# Reading an antibody interface on a Pedobacter acyl carrier protein

The chemical problem at this site was how to cover an exposed hydrophobic patch set among acidic side chains. Nonpolar groups generally favor burial, whereas carboxylates are costly to strip of water unless they receive a polar partner. The target was an acyl carrier protein from Pedobacter, and the binder was an antibody Fv.

Target: MNINQSEVLQIIATALECEPASLNLDSALGQHYNWDSFGHLSIMVALENKYNIEISEENIVKLQSVNDILNFISSQ

Starting binder: VH: QVQLQESGPGLVKPSQTLSLSCTVSGGSLNSFRNIFSWIRQYPGKGLEWIGYIAYFYPPKYNPSLKSRITISQHTSENQFSLKLNSVTVADTAVYYCARYRLTTVRITGNIIWGQGTMVTVSS VL: QSVLTQPPSASGSPGQSVTISCTGTSSDVGFFNDVSWYQHHPGKAPKLIISENGKRASGVPDRFSGSKSGNTASLTVSGLQAEDEAEYYCSSLGSDRQIVFGGGTKLTVL

The structures and binding outcomes here are computational predictions, not measurements, and only experiments could confirm them. Numbering runs sequentially along each chain rather than following an antibody scheme. Each mutant was built on the running best and compared with it.

## The helical face and its acidic rim

Heavy Arg33Leu with light Phe32Arg was expected to weaken the complex. Heavy Arg33 had formed a salt bridge with target Glu48, and light Phe32 had rested against target Glu17. Leucine cannot replace that charge pairing, a plausible cost, but the mutant gave no reliable pose and neither substitution could be singled out.

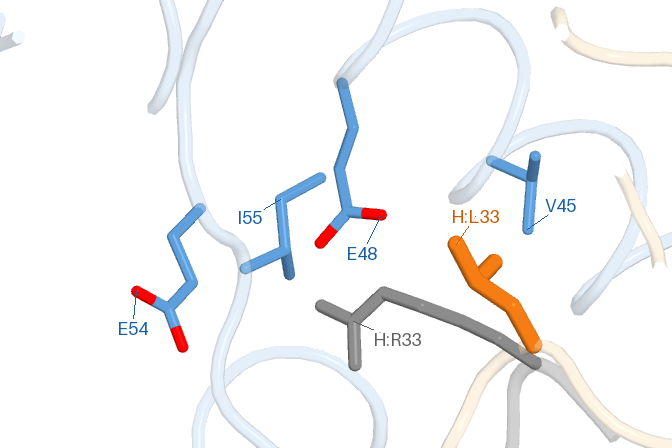
Heavy Arg33Leu is overlaid on the earlier pose near target Val45 and Glu48, with the old side chain gray, the new one orange and the target's residues blue. Each close-up shows one of several predicted models, with close polar atoms joined by dashes; only those that persist from model to model count as bonds in the text.

With heavy Leu102Tyr in place, predicted binding was weaker than for the running best. This CDR-H3 leucine had lain against target Leu41 and Val45. The tyrosine could not be placed with confidence, though its hydroxyl may have been a poor match for such a nonpolar surface.

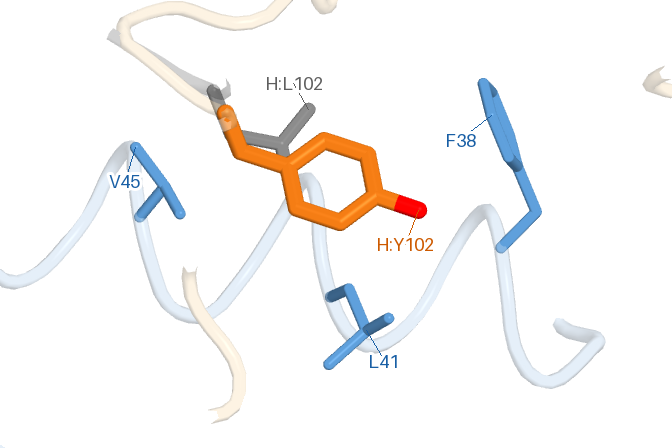
Heavy Leu102Tyr is shown with target Phe38, Leu41 and Val45.

Next came heavy Leu102Glu with light Phe32Tyr, and the computed outcome was a steep decline. No dependable pose emerged. Putting a carboxylate against target Leu41 and Val45 would carry a desolvation penalty, making the glutamate the likelier culprit, although the change beside target Glu17 was not tested separately.

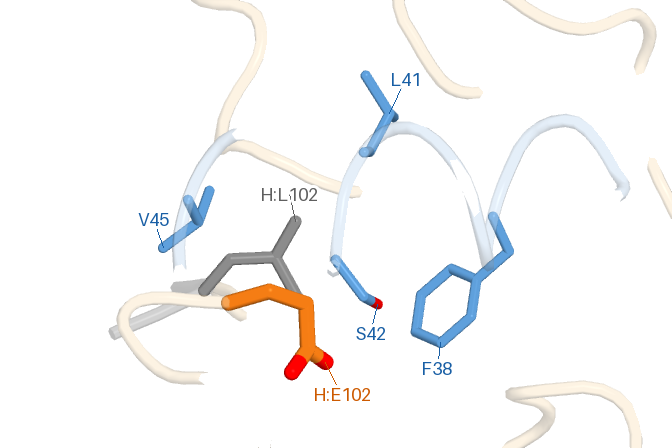
Heavy Leu102Glu is superimposed on the earlier pose beside target Phe38, Leu41, Ser42 and Val45.

With heavy Tyr57Phe and heavy Ile107Arg installed, the design was predicted to be a roughly equivalent binder. Heavy Phe57 kept the tyrosine's contacts with target Ser37 and Leu41, suggesting that the hydroxyl mattered little. Heavy Ile107 had touched target Phe38, whereas the arginine found no lasting partner, at no evident net cost.

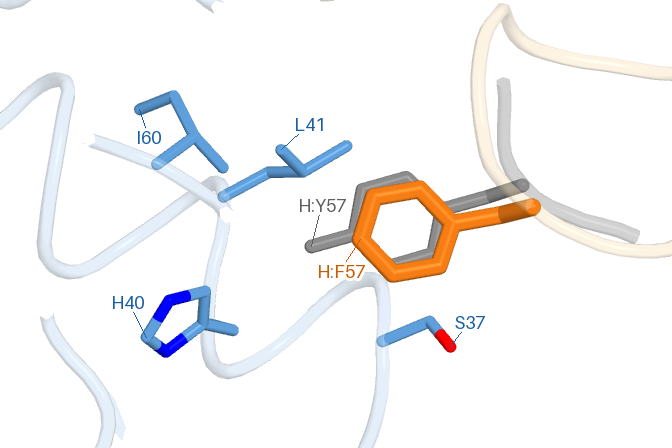
Heavy Tyr57Phe appears with target Ser37, His40, Leu41 and Ile60.

Heavy Tyr55His with light Phe32Tyr was predicted to be neutral for binding. The histidine only grazed target Glu57, which heavy Tyr55 had leaned on. Light Tyr32 kept the contact with target Glu17, reached Cys18 and hydrogen-bonded to Glu19. A loss and a gain may have cancelled, or both may have been minor. The starting design remained the running best.

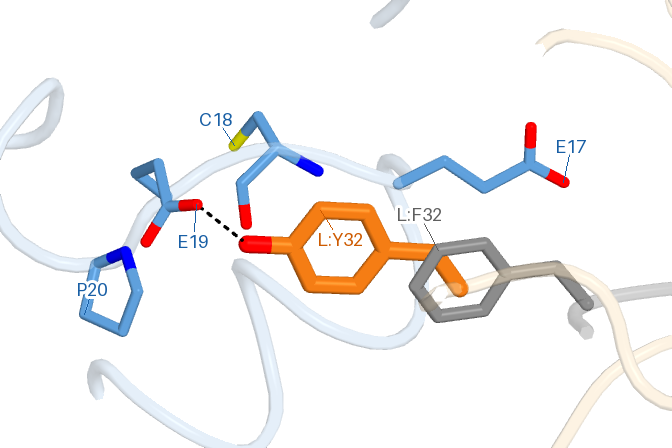
Light Phe32Tyr is drawn beside target Glu17, Cys18, Glu19 and Pro20.

## Around target Asp36 and Glu48

The calculations indicated that light Arg97His favored complex formation. This CDR-L3 arginine had hydrogen-bonded to the backbone of target Ala15 and touched Asn34. The histidine instead nestled against target Asn34, Asp36 and Phe38 and hydrogen-bonded to Asp36. A compact ring with polar nitrogens apparently suited this junction of polar loop and aromatic side chain. The mutant became the running best.

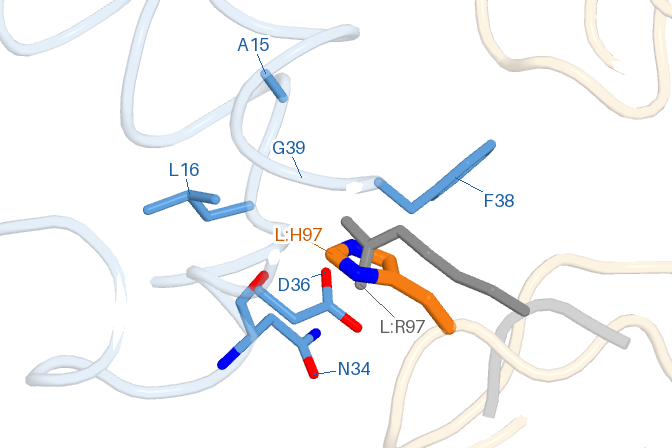
Light Arg97His is shown among target Ala15, Asn34, Asp36 and Phe38.

Heavy Lys60Ala with light Asp96Tyr was expected to weaken the complex severely. In the running best, heavy Lys60 made a salt bridge with target Asp36, while light Asp96 sat close to that same negative charge. Any relief from repulsion may have been outweighed by the lost bridge or the tyrosine's bulk, but there was no trustworthy pose to check.

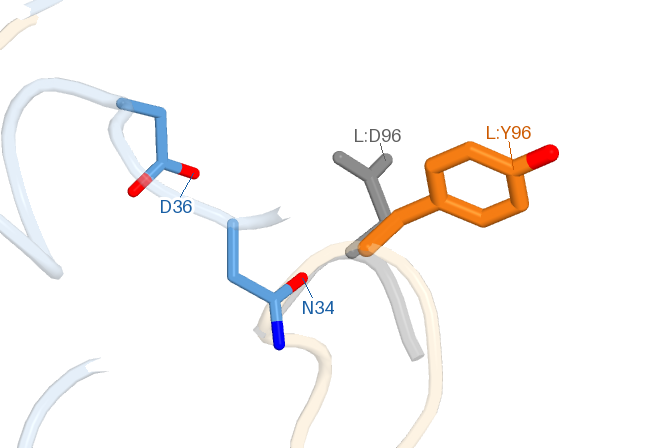
Light Asp96Tyr is laid over the earlier pose near target Asn34 and Asp36.

With heavy Tyr55Arg and light His97Phe in place, modelled binding was much weaker, and the pose was uncertain. Phenylalanine keeps a ring but cannot make the histidine's hydrogen bond to target Asp36. Arginine might look attractive beside target Glu57, where heavy Tyr55 had rested, yet the pair showed no sign of such a benefit.

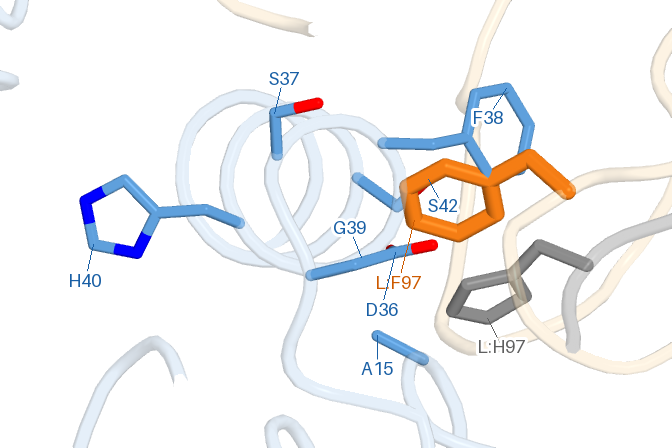
Light His97Phe is overlaid on the earlier pose with target Asp36, Ser37, Phe38 and Gly39.

Heavy Arg33Tyr was tried alone, and the predicted result was a large decline. The salt bridge with target Glu48 disappeared, and the tyrosine merely brushed target Leu41 and Ile60. Heavy Phe32 also lost target Val45, and light Phe32 lost target Cys18. Together with the earlier leucine mutant, this suggested that heavy position 33 needed a positive charge.

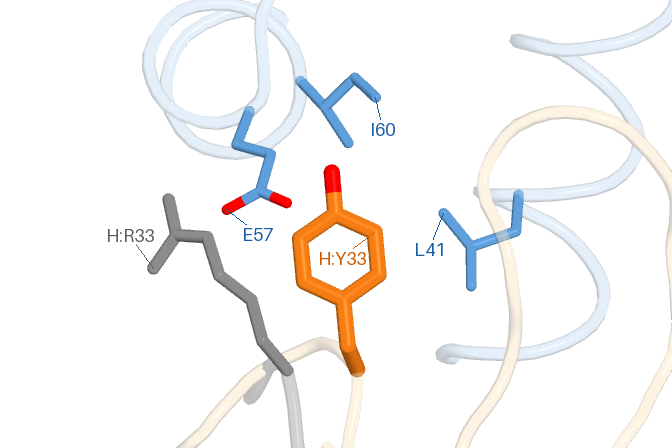
Heavy Arg33Tyr is shown near target Leu41, Glu57 and Ile60, with the old binder superimposed on the new pose.

Carrying light Gly94Phe and light His97Asn, the design was predicted to be a far inferior binder, with no convincing pose. Light Gly94 had only skimmed target Glu17, and a phenyl ring there could have crowded or reshaped the loop. Asparagine can hydrogen-bond, but lacks the ring that light His97 had set against target Phe38. Either change could have been responsible.

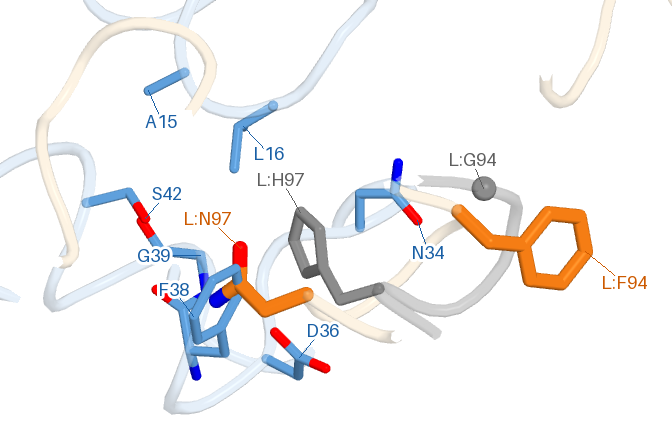
Light His97Asn and Gly94Phe are laid over the earlier pose near target Ala15, Asn34, Asp36 and Phe38.

## The heavy loops, from target Ser37 to Val61

Heavy Tyr57Leu with light Phe32Tyr was likely neutral relative to the running best. The leucine retained target Ser37 and Leu41 and added His40, so an aromatic ring seemed unnecessary there. Light Tyr32 gave up target Cys18 and hardly met Glu17. Backbone hydrogen bonds appeared from heavy Pro58 to target Ser37 and from light Ser95 to target Asn34, while the one from heavy Thr103 to target Asn49 vanished. Neither substitution was kept.

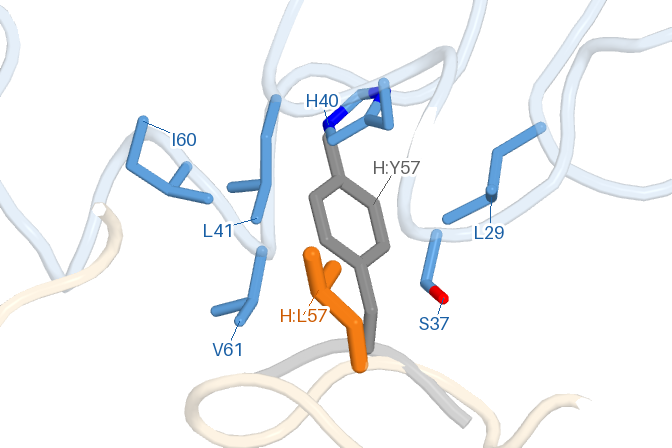
Heavy Tyr57Leu appears with target Ser37, His40 and Leu41, the old binder being overlaid on the new pose.

In the calculations, heavy Ala54Ile with heavy Thr104Glu favored the complex. The CDR-H2 alanine had scarcely reached target Leu41, whereas isoleucine fitted against target Ser37, Phe38 and Leu41. Heavy Glu104, like the threonine, stayed marginal near target Asn49. Heavy Phe32 gained a backbone hydrogen bond to target Glu57, although it and heavy Leu102 lost target Val45. Filling a hydrophobic gap was the more plausible explanation, though it was not isolated. Both substitutions entered the running best.

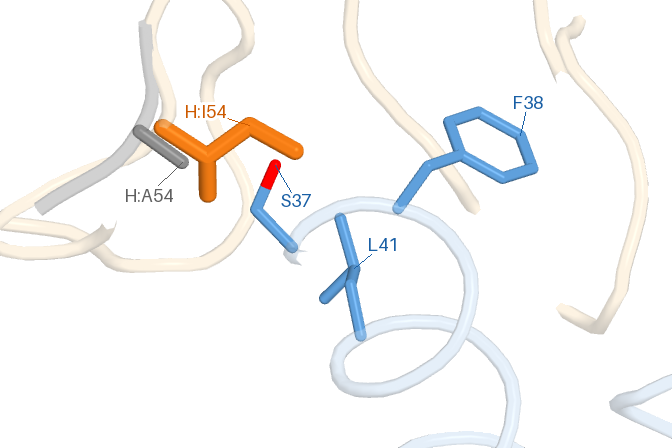
Heavy Ala54Ile is shown with target Ser37, Phe38 and Leu41, with the old binder placed on the new pose.

Heavy Phe32Trp with heavy Tyr57Leu was expected to strengthen the complex. The CDR-H1 phenylalanine had contacted target Leu41, Met44, Ile55, Glu57 and Ile60. Tryptophan extended to target Val45 and Glu48, and a hydrogen bond to the backbone of Ile55 replaced the one to Glu57. An indole offers both a broad face and an NH donor, which probably suited this spot.

Meanwhile, heavy Leu57 held target Ser37 and His40 but let go of Leu29, and heavy Tyr55 picked up target Ile60 and Val61. Light Asp96 also no longer sat close to target Asp36. The gain belonged to the pair, and both were carried forward.

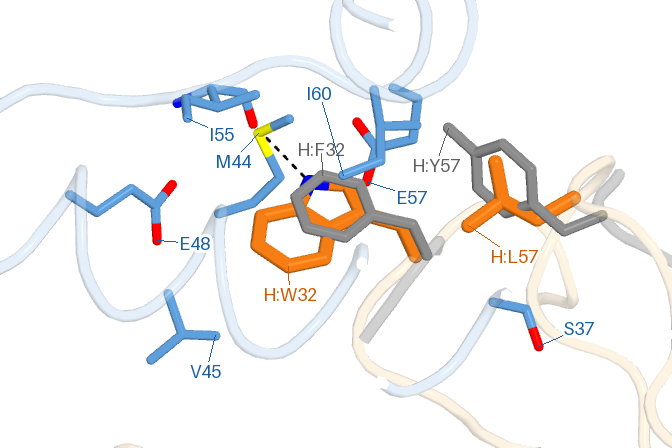
Heavy Phe32Trp and Tyr57Leu are drawn with target Ser37, Met44, Val45, Glu48, Ile55, Glu57 and Ile60.

With heavy Tyr55His and heavy Leu57Ile in place, computed binding was far weaker. The histidine hydrogen-bonded to target Glu57 but abandoned Ile60 and Val61, and the isoleucine traded target His40 for Leu41. Heavy Trp32 and Pro58 lost their hydrogen bonds to target Ile55 and Ser37, respectively. Histidine had been tolerated earlier, when heavy Tyr55 touched only target Glu57, so there may now have been more to lose. The β-branched isoleucine could also have disturbed the loop.

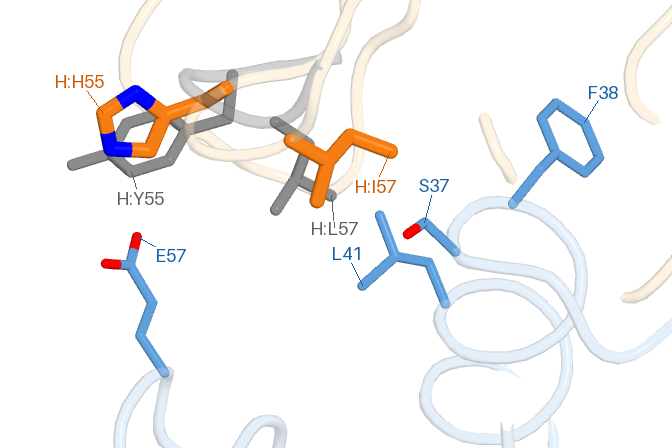
Heavy Leu57Ile and Tyr55His appear near target Ser37, Phe38, Leu41 and Glu57, with the old binder overlaid on the new pose.

## Edges and center of the hydrophobic patch

The substitutions heavy Tyr55Gln and heavy Leu102Ile brought a predicted decline. Glutamine made no stable contact where the tyrosine had covered target Glu57, Ile60 and Val61. Isoleucine preserved the leucine's contacts with target Phe38 and Leu41 and added Val45, so the missing aromatic ring seemed the likelier cause.

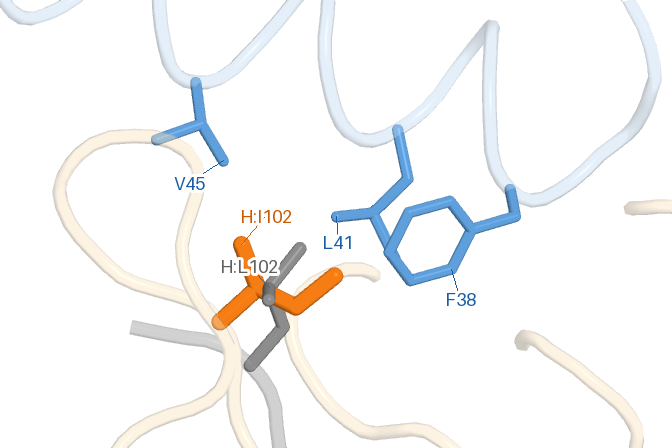
Heavy Leu102Ile is shown beside target Phe38, Leu41 and Val45.

With heavy Ser31Asp and light Ser95Asn installed, the model indicated a comparable binder. Heavy position 31 remained at the fringe of target Glu57, perhaps too loosely engaged for the like charge to matter. Light position 95 still hydrogen-bonded to target Asn34 through its backbone, an interaction that needs no particular side chain. The running best stood.

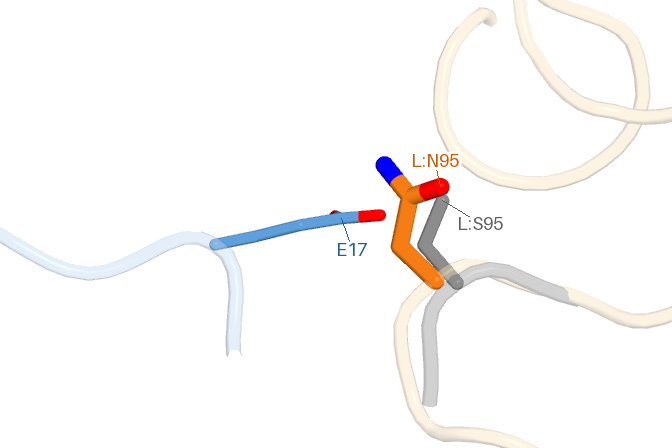
Light Ser95Asn is drawn with target Glu17.

Heavy Tyr55Asn with light Leu93Tyr was predicted to be very detrimental to binding. The short asparagine lost target Ile60 and Val61 and only just reached Glu57. Light Tyr93 touched target Phe38 as the leucine had, but light Ser95 lost its backbone hydrogen bond to target Asn34. The pattern again pointed to the value of heavy Tyr55, although strain in CDR-L3 could have contributed.

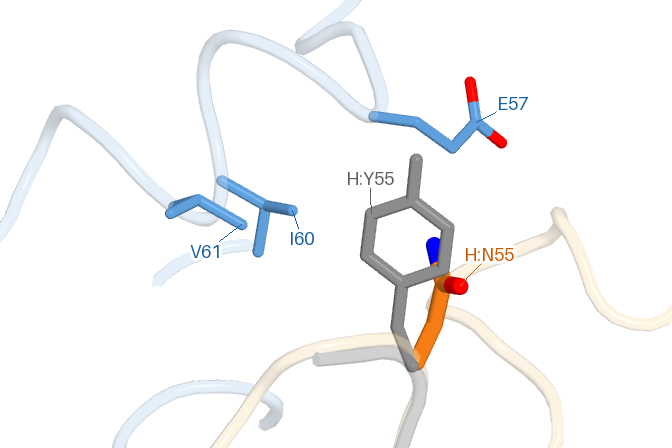
Heavy Tyr55Asn appears with target Glu57, Ile60 and Val61.

The calculations indicated that heavy Arg33Lys with heavy Leu102Phe favored complex formation. Lysine kept the salt bridge with target Glu48 and also lay against Val45. Phenylalanine extended the leucine's coverage of target Phe38 and Leu41 to Ser42 and Val45, and light His97 gained a hydrogen bond to target Asn34. Tyrosine's earlier decline at heavy position 102 may therefore have reflected its hydroxyl or the different background, rather than the ring itself. Both substitutions were kept, their separate contributions unknown.

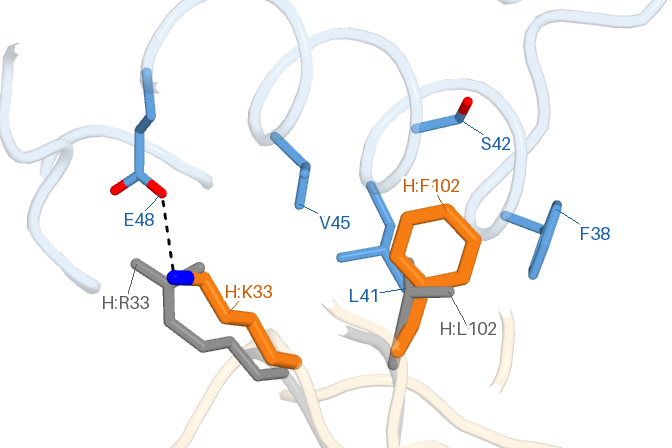
Heavy Leu102Phe and Arg33Lys are shown with target Phe38, Leu41, Ser42, Val45 and Glu48.

## What this target wants from a binder

That mutant was the best overall, with a confidently modelled interface and much better predicted binding than the starting design. It carried heavy Phe32Trp, Arg33Lys, Ala54Ile, Tyr57Leu, Leu102Phe and Thr104Glu, plus light Arg97His.

Final binder: VH: QVQLQESGPGLVKPSQTLSLSCTVSGGSLNSWKNIFSWIRQYPGKGLEWIGYIIYFLPPKYNPSLKSRITISQHTSENQFSLKLNSVTVADTAVYYCARYRFTEVRITGNIIWGQGTMVTVSS VL: QSVLTQPPSASGSPGQSVTISCTGTSSDVGFFNDVSWYQHHPGKAPKLIISENGKRASGVPDRFSGSKSGNTASLTVSGLQAEDEAEYYCSSLGSDHQIVFGGGTKLTVL

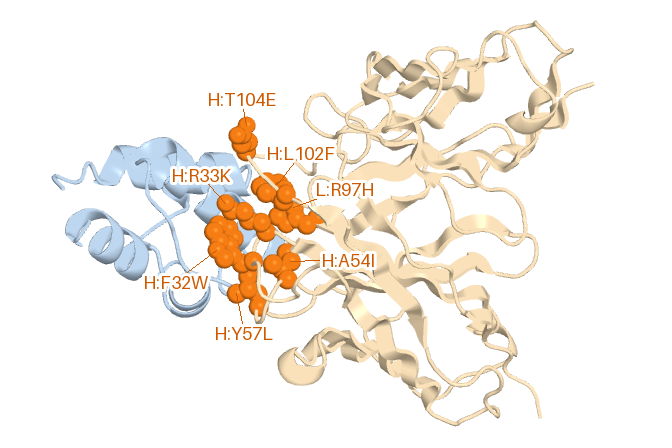
The whole final complex is shown with the target pale blue, the binder pale orange and the side chains that differ from the start as orange spheres.

The predictions favored nonpolar coverage of target Phe38, Leu41 and Val45, supplied by heavy Ile54 and Phe102 with support from heavy Ile35 and light Leu93. Toward target Met44, Ile60 and Val61 they favored large aromatics, namely heavy Trp32 and Tyr55. At the acidic rim they favored specific partners: a cation at heavy position 33 for target Glu48, and heavy Lys60 and light His97 for target Asp36. Heavy position 57 accepted leucine or an aromatic ring, while heavy position 31 and light position 95 tolerated small polar changes.

Most substitutions came in pairs, so the warnings are partly inferred. The predictions argued against removing the positive charge at heavy 33 or 60, putting a hydroxyl or carboxylate at heavy 102, replacing light His97, and shrinking heavy Tyr55 to a polar residue once it covered target Ile60 and Val61.